This site asks a binder to do two things at once. Its centre is a greasy strand surface that rewards close packing by nonpolar side chains. Its edges carry a positive charge, a negative charge and a loop with exposed polar groups, each needing a suitable partner. A binder must fill the middle without mismatching the rim.

The target is a DUF3471 domain-containing protein from an Acidobacteriota bacterium, and the binder is a 94-residue helical miniprotein. Every structure and every binding effect described here was computed, not measured at the bench.

Target sequence: MSGFHQLRDFRYRLTVDTAVISTLNGKPRVVTIPAKSTITILDGPFNGARLVEIFWEGKTLMMFTADLKAHAELVDRKKMGISD

Starting binder sequence: SEELIRALRDMVRFLERVRRTDPAVVRRIKRRLRRLRRLAREAGLPEVERDARYLLDFVKEVFGADGRAKSPRAAAFVVELIIYTLNKNIRRLQ

Predicted structure:
Amino acid sequence: MSGFHQLRDFRYRLTVDTAVISTLNGKPRVVTIPAKSTITILDGPFNGARLVEIFWEGKTLMMFTADLKAHAELVDRKKMGISD
Amino acid sequence: SEELIRALRDMVRFLERVRRTDPAVVRRIKRRLRRLRRLAREAGLPEVERDARYLLDFVKEVFGADGRAKSPRAAAFVVELIIYTLNKNIRRLQ
Repeated sequence: MSGFHQLRDFRYRLTVDTAVISTLNGKPRVVTIPAKSTITILDGPFNGARLVEIFWEGKTLMMFTADLKAHAELVDRKKMGISD
Repeated sequence: SEELIRALRDMVRFLERVRRTDPAVVRRIKRRLRRLRRLAREAGLPEVERDARYLLDFVKEVFGADGRAKSPRAAAFVVELIIYTLNKNIRRLQ
């Protein structure tokens, strides 16, 4: 049972600049996502739960699960006037 | 190709045990990626060969000529990406 496939409706804000891996066209490179950026989780975990696939600004990227757990805070979904 | 699949699996097992990426470990990673590239080419598997080539290029970029990473985080990215990519390729070939 994948615990991550239902998280696409939730947005997470990064509290620090976070390095991730782009594999665009199979060619890897390191990309830095700035603090306060919003991401979503697409898929995972991989590599014994050390990596997760995330979505940011139209890009699919690989992030350390440890960075997600340490630096991503749930951003409130659009709600119909309910908060706190 | 049984030899390629065995080489892919062996490399994943090797990398799962790596604690530090000193220059000797980096040289071993490069050597194994070059072997994977050759085996993939001989097996007629261009996507596997390309993956091995791109991974080798990434290792060279991160570790430089002296085999020392620019940061511990960059070294960890390389190792985890190789494991991820090789496991993907193993699944395709089974």

On the target, Ala19, Val20, Ile21, Val30, Met62 and Phe64 form the greasy strand surface. Arg50 supplies the positive charge, Asp67 the negative one, and Asn47 a polar loop group. Gly26 and Pro28 lie on another loop. The starting binder covered the strands mainly with helix 4, through Phe77, Leu81 and Tyr84. Phe58 on helix 3 packed beside them, while Glu16, Arg73 and Glu80 made salt bridges at the rim.

## Variant 1: positions 54 and 77

The edits were tyrosine 54 to tryptophan, on helix 3, and phenylalanine 77 to isoleucine, on helix 4. Predicted affinity fell sharply, and the working design stayed as it was. Tyr54 had packed on the target's Gly26 and Lys27, and Phe77 on Ala19, Val20, Ile21 and Phe64. The model of the variant gave no trustworthy placement of either new side chain, so the contacts cannot say which edit did the harm.

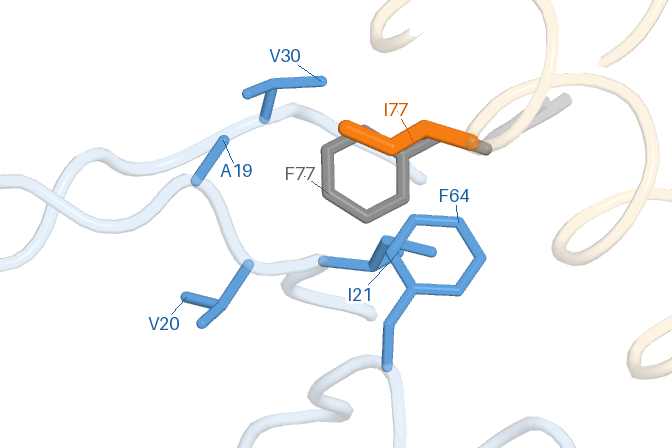
Phenylalanine 77 to isoleucine, with the old side chain in gray, the new one in orange and the target's Ala19, Val20, Ile21, Val30 and Phe64 in blue. Here and below, any dashes link polar atoms that lie close in one sampled model; the text goes by what most predictions agree on, which may be fewer bonds.

## Variant 2: positions 16 and 87

Here glutamate 16 to arginine, on helix 1, was paired with asparagine 87 to phenylalanine, on helix 4. The variant ranked lower and was not carried forward. Glu16 had formed a salt bridge with the target's Arg50; Arg16 lost it and only grazed Asn47. Placing a positive charge near another probably hurt. Residue 87 made only marginal contact with Asn47 before and after, so its share is unclear.

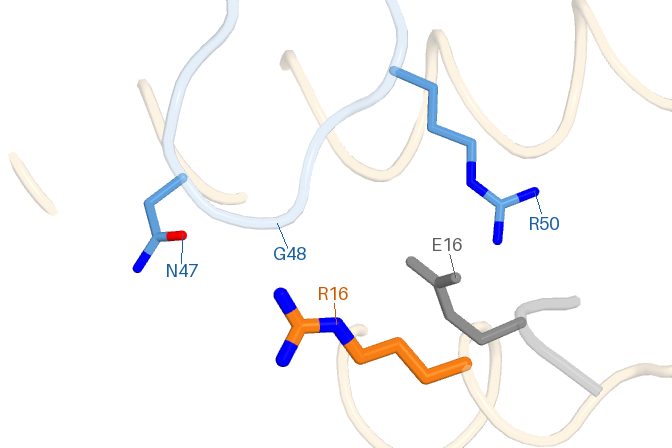
Glutamate 16 to arginine, near the target's Asn47, Gly48 and Arg50.

## Variant 3: position 73

A single edit, arginine 73 to lysine, was made on helix 4. Predicted binding was improved, and lysine 73 joined the working design. Arg73 had paired with the target's Asp67. Lys73 kept that salt bridge and also packed on Phe64. The likely benefit is that lysine retains the positive charge while its nonpolar chain lies against the aromatic ring.

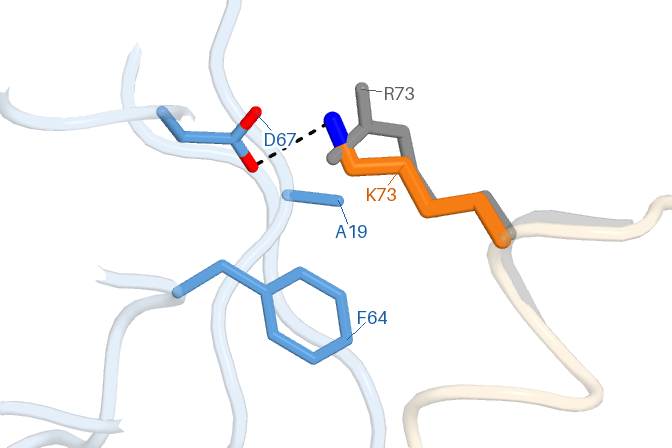
Arginine 73 to lysine, beside the target's Ala19, Phe64 and Asp67.

## Variant 4: positions 68 and 84

Arginine 68 to tyrosine, in a loop, was combined with tyrosine 84 to phenylalanine, on helix 4. Predicted affinity was essentially unchanged, and the working design was kept. Residue 68 had no lasting contact with the target in either form. Tyr84 had packed on Phe46 and Met62; Phe84 did the same and added Leu51. The two aromatic side chains are close in size, which may be why the exchange mattered little.

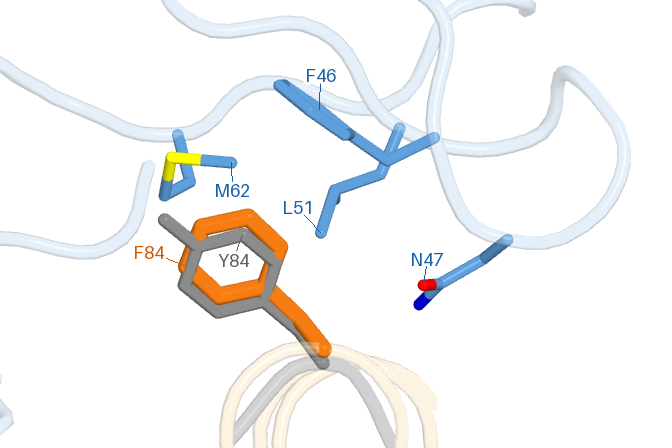
Tyrosine 84 to phenylalanine, among the target's Phe46, Asn47, Leu51 and Met62.

## Variant 5: positions 80 and 84

This pair, both on helix 4, was glutamate 80 to glutamine and tyrosine 84 to phenylalanine. The modelled interaction got weaker, so neither edit was kept. Gln80 preserved the hydrogen bonds to the target's Asn47 and the packing on Arg50, Leu51 and Phe64, but lost the salt bridge with Arg50. Phe84 still packed on Phe46 and Met62. The missing negative charge is the likelier cause, though the pair does not prove it.

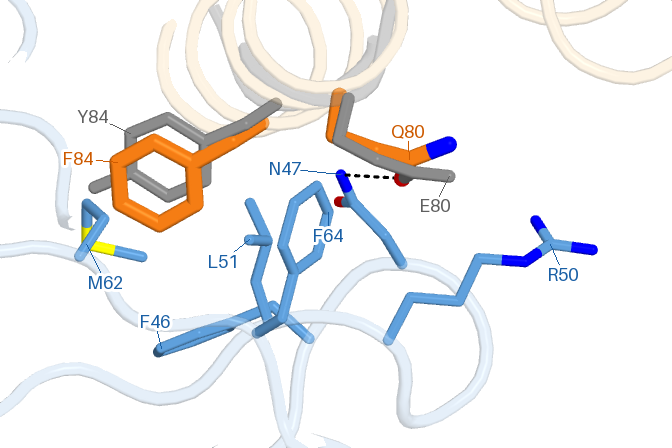
Glutamate 80 to glutamine and tyrosine 84 to phenylalanine, with the target's Phe46, Asn47, Arg50, Leu51, Met62 and Phe64.

## Variant 6: positions 54 and 77

Two edits came together: tyrosine 54 to asparagine on helix 3, and phenylalanine 77 to leucine on helix 4. The pair is expected to enhance affinity, and both entered the working design. Tyr54 had packed on the target's Gly26 and Lys27; Asn54 instead used its side chain to hydrogen-bond the backbone of Gly26. Leu77 kept Phe77's packing on Ala19, Val20, Ile21 and Phe64 but gave up Val30. A small polar group may suit the loop and a compact nonpolar one the strands, but the gain cannot be divided between them.

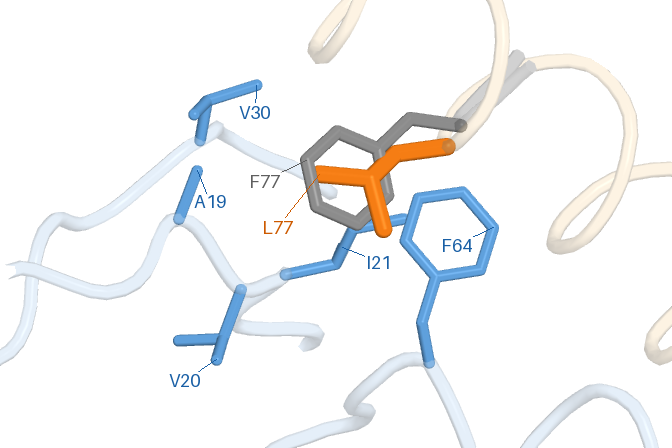
Phenylalanine 77 to leucine, against the target's Ala19, Val20, Ile21, Val30 and Phe64.

## Variant 7: positions 50 and 80

The binder's own arginine 50, on helix 3, became lysine, and glutamate 80, on helix 4, also became lysine. This variant ranked far lower and was set aside. The binder's Arg50 had no lasting target contact, whereas Glu80 had hydrogen-bonded Asn47 and formed a salt bridge with the target's Arg50. No reliable arrangement emerged for the new side chains. Reversing the charge at 80 is a plausible cause, but this pair alone does not isolate it.

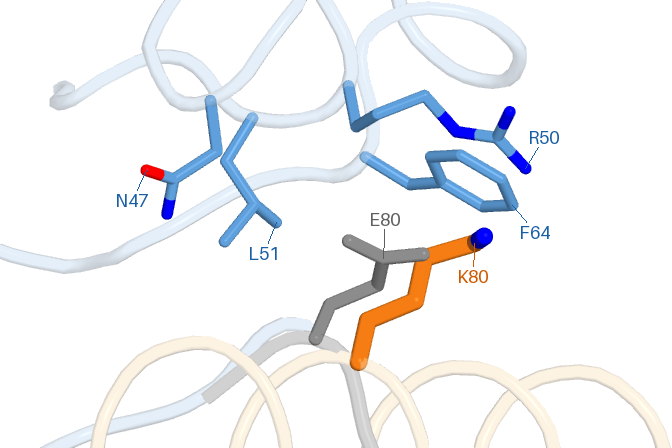
Glutamate 80 to lysine, near the target's Asn47, Arg50, Leu51 and Phe64.

## Variant 8: positions 80 and 84 again

Glutamate 80 to glutamine and tyrosine 84 to phenylalanine returned, now in a working design carrying Asn54 and Leu77. Predicted binding was greatly reduced, and the edits were dropped again. Gln80 once more kept its hydrogen bonds to Asn47 and lost the salt bridge with the target's Arg50. This time residue 84 also lost its packing on Leu51 and a hydrogen bond from its backbone to Asn47. The lost charge pairing fits both results, with the changes at 84 perhaps adding to this one.

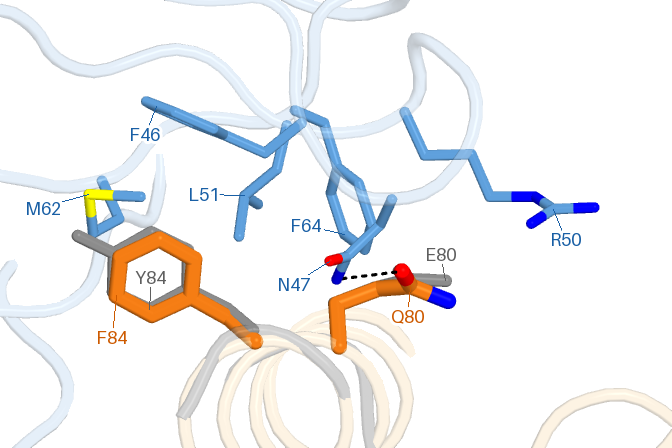
Glutamate 80 to glutamine and tyrosine 84 to phenylalanine in the later working design, with the target's Phe46, Asn47, Arg50, Leu51, Met62 and Phe64.

## Variant 9: positions 76 and 81

On helix 4, alanine 76 became glycine and leucine 81 became tyrosine. The variant ranked higher, and both edits were carried forward. Ala76 had packed on the target's Phe64, a contact that nearly vanished with Gly76. Leu81 had packed on Ile21 and Pro28; Tyr81 held both and added Thr23 and Met62. Nearby, Ala74 gained packing on Val30. The larger aromatic side chain probably helped by covering more surface, but the effect of glycine was not separated from it.

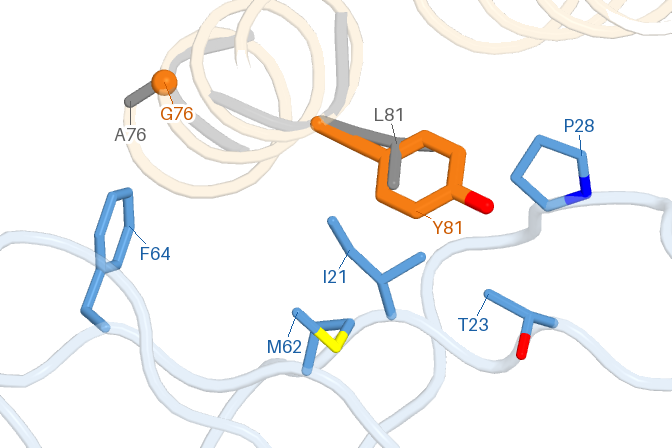
Leucine 81 to tyrosine and alanine 76 to glycine, near the target's Ile21, Thr23, Pro28, Met62 and Phe64.

## Variant 10: position 77

Leucine 77 to valine was tested alone on helix 4. Predicted affinity dropped by a large margin, and leucine stayed. Leu77 had packed on the target's Ala19, Val20, Ile21 and Phe64, while Val77 reached only Ile21 and Phe64. Valine is nonpolar too, but smaller, and it probably left part of the strand surface uncovered. A new hydrogen bond from the backbone of Tyr84 to Asn47 did not make up for this.

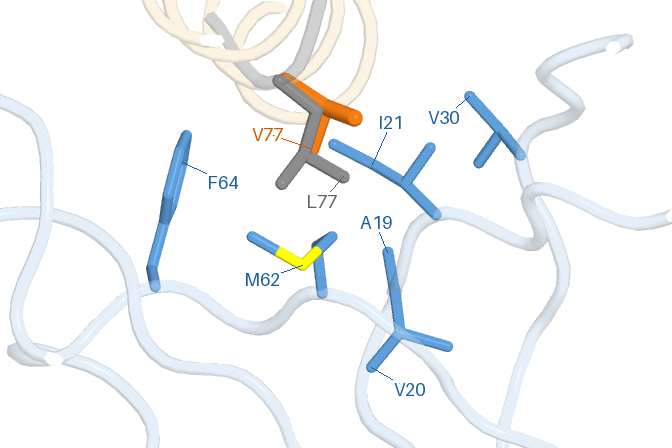
Leucine 77 to valine, with the target's Ala19, Val20, Ile21, Val30, Met62 and Phe64.

## Variant 11: position 16

Glutamate 16 to aspartate, on helix 1, was also a lone edit. Predicted binding held about level, so the working design did not change. Both residues formed a salt bridge with the target's Arg50. Since aspartate carries the same negative charge on a shorter side chain, charge seems to matter more here than exact length.

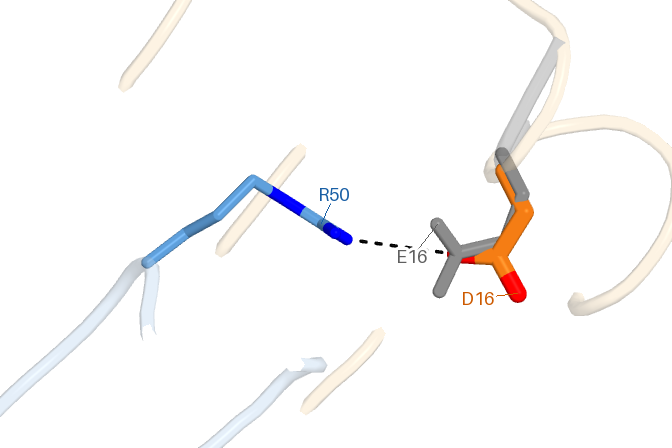
Glutamate 16 to aspartate, facing the target's Arg50.

## Variant 12: positions 61 and 80

Glutamate 61 to aspartate, on helix 3, accompanied glutamate 80 to leucine, on helix 4. The variant is expected to reduce affinity and was not adopted. Glu61 had made only slight contact with the target's Pro28 and Arg29, which Asp61 lost. Leu80 still packed on Arg50, Leu51 and Phe64 and kept its backbone hydrogen bond to Asn47, but its side chain could provide neither the other hydrogen bond nor the salt bridge. Leucine's lack of charge and polarity is the probable weakness.

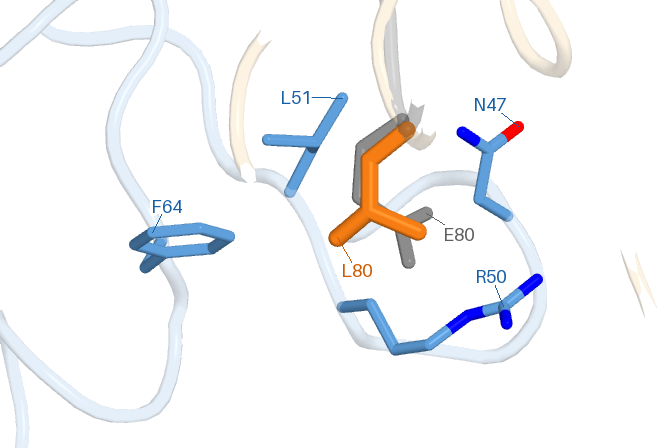
Glutamate 80 to leucine, among the target's Asn47, Arg50, Leu51 and Phe64.

## Variant 13: positions 74 and 76

The next edits on helix 4 were alanine 74 to valine and glycine 76 to glutamine. They left predicted affinity roughly where it was, and the working design stood. Val74 packed on the target's Val30 just as Ala74 had. Gln76 packed on Phe64, which Gly76 had hardly met, but Glu80 lost its own contact with that ring. One contact may simply have replaced another.

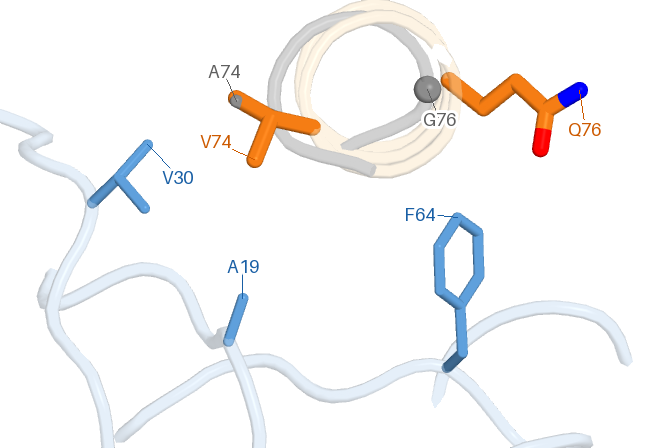
Alanine 74 to valine and glycine 76 to glutamine, near the target's Ala19, Val30 and Phe64.

## Variant 14: positions 58 and 81

Phenylalanine 58 to tyrosine, on helix 3, was joined by tyrosine 81 to tryptophan, on helix 4. The modelled interaction became much weaker, and both edits were left out. Phe58 had packed on the target's Ile21, Pro28, Arg29 and Val30; Tyr58 kept only Pro28 and Arg29. Trp81 retained Tyr81's contacts with Ile21, Thr23, Pro28 and Met62, so contacts alone do not show whether it did harm. Tyrosine's added polarity may suit the greasy part of this pocket poorly.

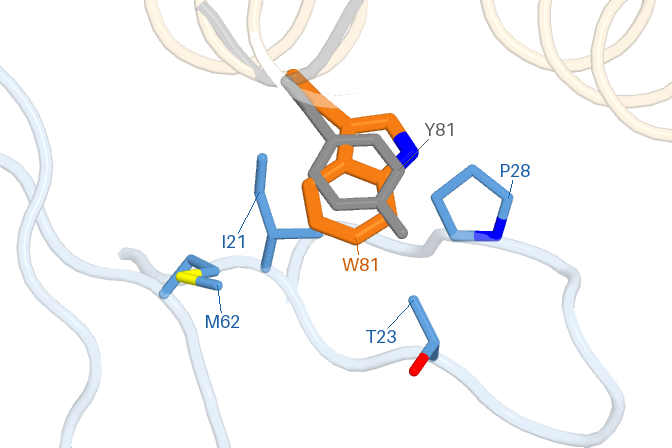
Tyrosine 81 to tryptophan, beside the target's Ile21, Thr23, Pro28 and Met62.

## Variant 15: position 80

Glutamate 80 to lysine was now made by itself on helix 4. It ranked far lower, and glutamate was retained. Lys80 packed on the target's Phe64 but lost the hydrogen bonds to Asn47, the packing on Leu51 and Arg50, and the salt bridge with Arg50. Like charges repel, which probably explains much of the loss. Contacts elsewhere weakened too, including Lys73's packing on Phe64.

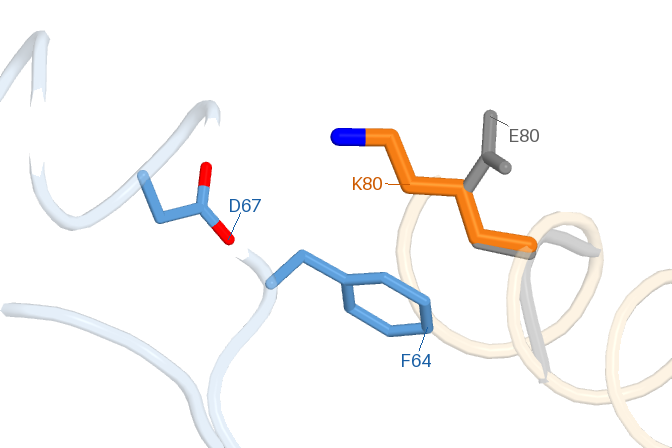
Glutamate 80 to lysine, with the old binder laid onto the new pose and the target's Phe64 and Asp67 shown.

## Variant 16: positions 58 and 61

On helix 3, phenylalanine 58 became tryptophan and glutamate 61 became tyrosine. Predicted affinity fell heavily, and the working design was unaltered. Trp58 still packed on the target's Ile21, Pro28 and Arg29 but lost Val30. Tyr61 found no lasting contact in place of Glu61's faint touch on Pro28 and Arg29. Tryptophan's bulk may fit badly here, yet the modest change in contacts does not fully explain so large a drop.

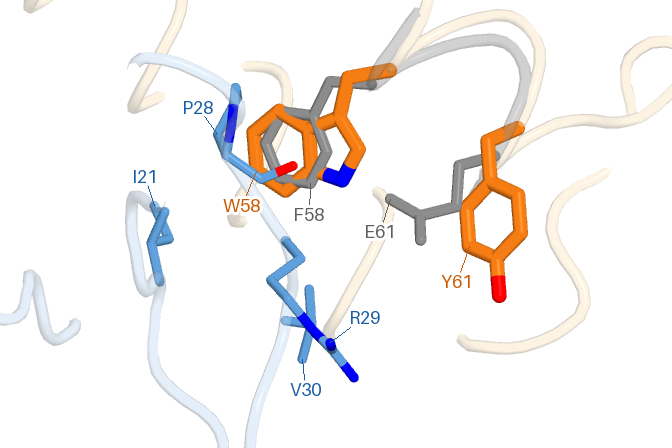
Phenylalanine 58 to tryptophan and glutamate 61 to tyrosine, near the target's Ile21, Pro28, Arg29 and Val30.

## Variant 17: positions 58 and 77

Phenylalanine 58 to tyrosine, on helix 3, was combined with leucine 77 to valine, on helix 4. Binding was predicted to be far poorer, and neither edit was kept. Phe58 and Leu77 had together covered much of the greasy surface, from the target's Ala19 to Val30 and Phe64. The model could not place their replacements dependably. Valine 77 had already done badly alone, so it probably contributed; the part played by Tyr58 remains open.

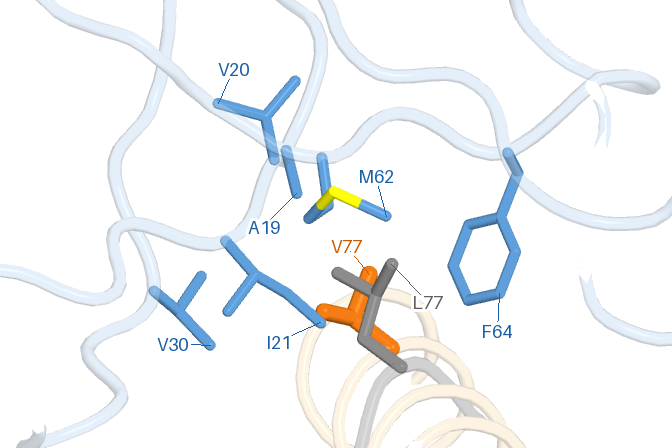
Leucine 77 to valine, near the target's Ala19, Val20, Ile21, Val30, Met62 and Phe64.

## Variant 18: positions 16 and 58

Glutamate 16 to glycine, on helix 1, was paired with phenylalanine 58 to arginine, on helix 3. The variant ranked far below the working design, which was retained. Gly16 lost the salt bridge with the target's Arg50. Arg58 gained a side-chain hydrogen bond to the backbone of Pro28 and packed on Pro28 and Arg29, but lost Ile21 and Val30. A charged side chain is probably a poor substitute for phenylalanine against those nonpolar residues, though the two edits were not separated.

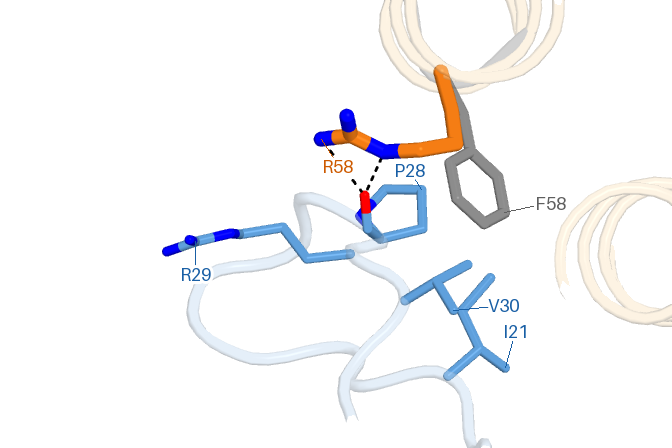
Phenylalanine 58 to arginine, with the target's Ile21, Pro28, Arg29 and Val30.

## The design that came through

The overall best was the working design that emerged from variant 9. It carries asparagine 54, lysine 73, glycine 76, leucine 77 and tyrosine 81, and its predicted affinity is far above that of the starting binder.

Final binder sequence: SEELIRALRDMVRFLERVRRTDPAVVRRIKRRLRRLRRLAREAGLPEVERDARNLLDFVKEVFGADGRAKSPKAAGLVVEYIIYTLNKNIRRLQ

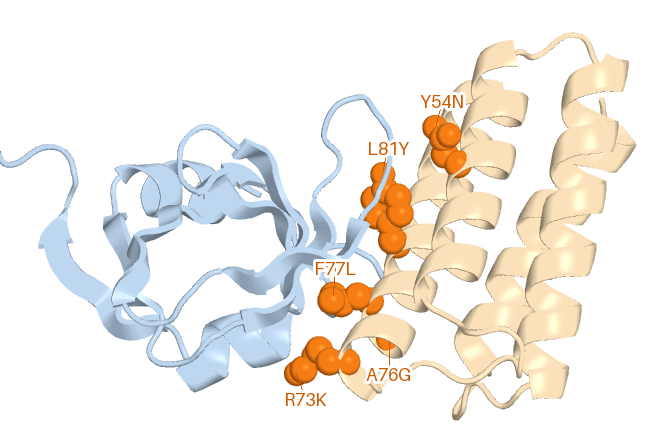
The whole final complex, with the target in pale blue, the binder in pale orange and the side chains that differ from the start shown as orange spheres.

## What this target wants from a binder

The predictions favor a nonpolar core built from positions 58, 77 and 81. Leucine is the best-supported choice at 77: valine alone was costly, while isoleucine was tried only in a pair that failed. Phenylalanine is favored at 58, since tyrosine, tryptophan and arginine all appeared in much weaker variants, though always beside another edit. Tyrosine at 81 covers more of the target than leucine did, but it arrived together with glycine 76, so its own contribution is unproven.

Around that core, charge should complement the target. Position 80 favors glutamate, which both pairs with the target's Arg50 and hydrogen-bonds Asn47. Lysine there was harmful by itself, and the pairs containing glutamine or leucine also ranked lower. Position 16 needs a negative charge, and aspartate served about as well as glutamate. At 73, lysine was predicted to be better than arginine, pairing with Asp67 while packing on Phe64.

Asparagine at 54 offers a side-chain hydrogen bond to the loop at Gly26, although its benefit was never separated from that of leucine 77. Position 84 favors an aromatic residue; phenylalanine in place of tyrosine was neutral in one pair, but its effect in the weaker pairs is unresolved. Positions 74 and 76 seem more forgiving, as valine and glutamine together changed little.

The main things to avoid are positive charge facing the target's Arg50, and side chains at 58 or 77 that leave the greasy strands partly uncovered.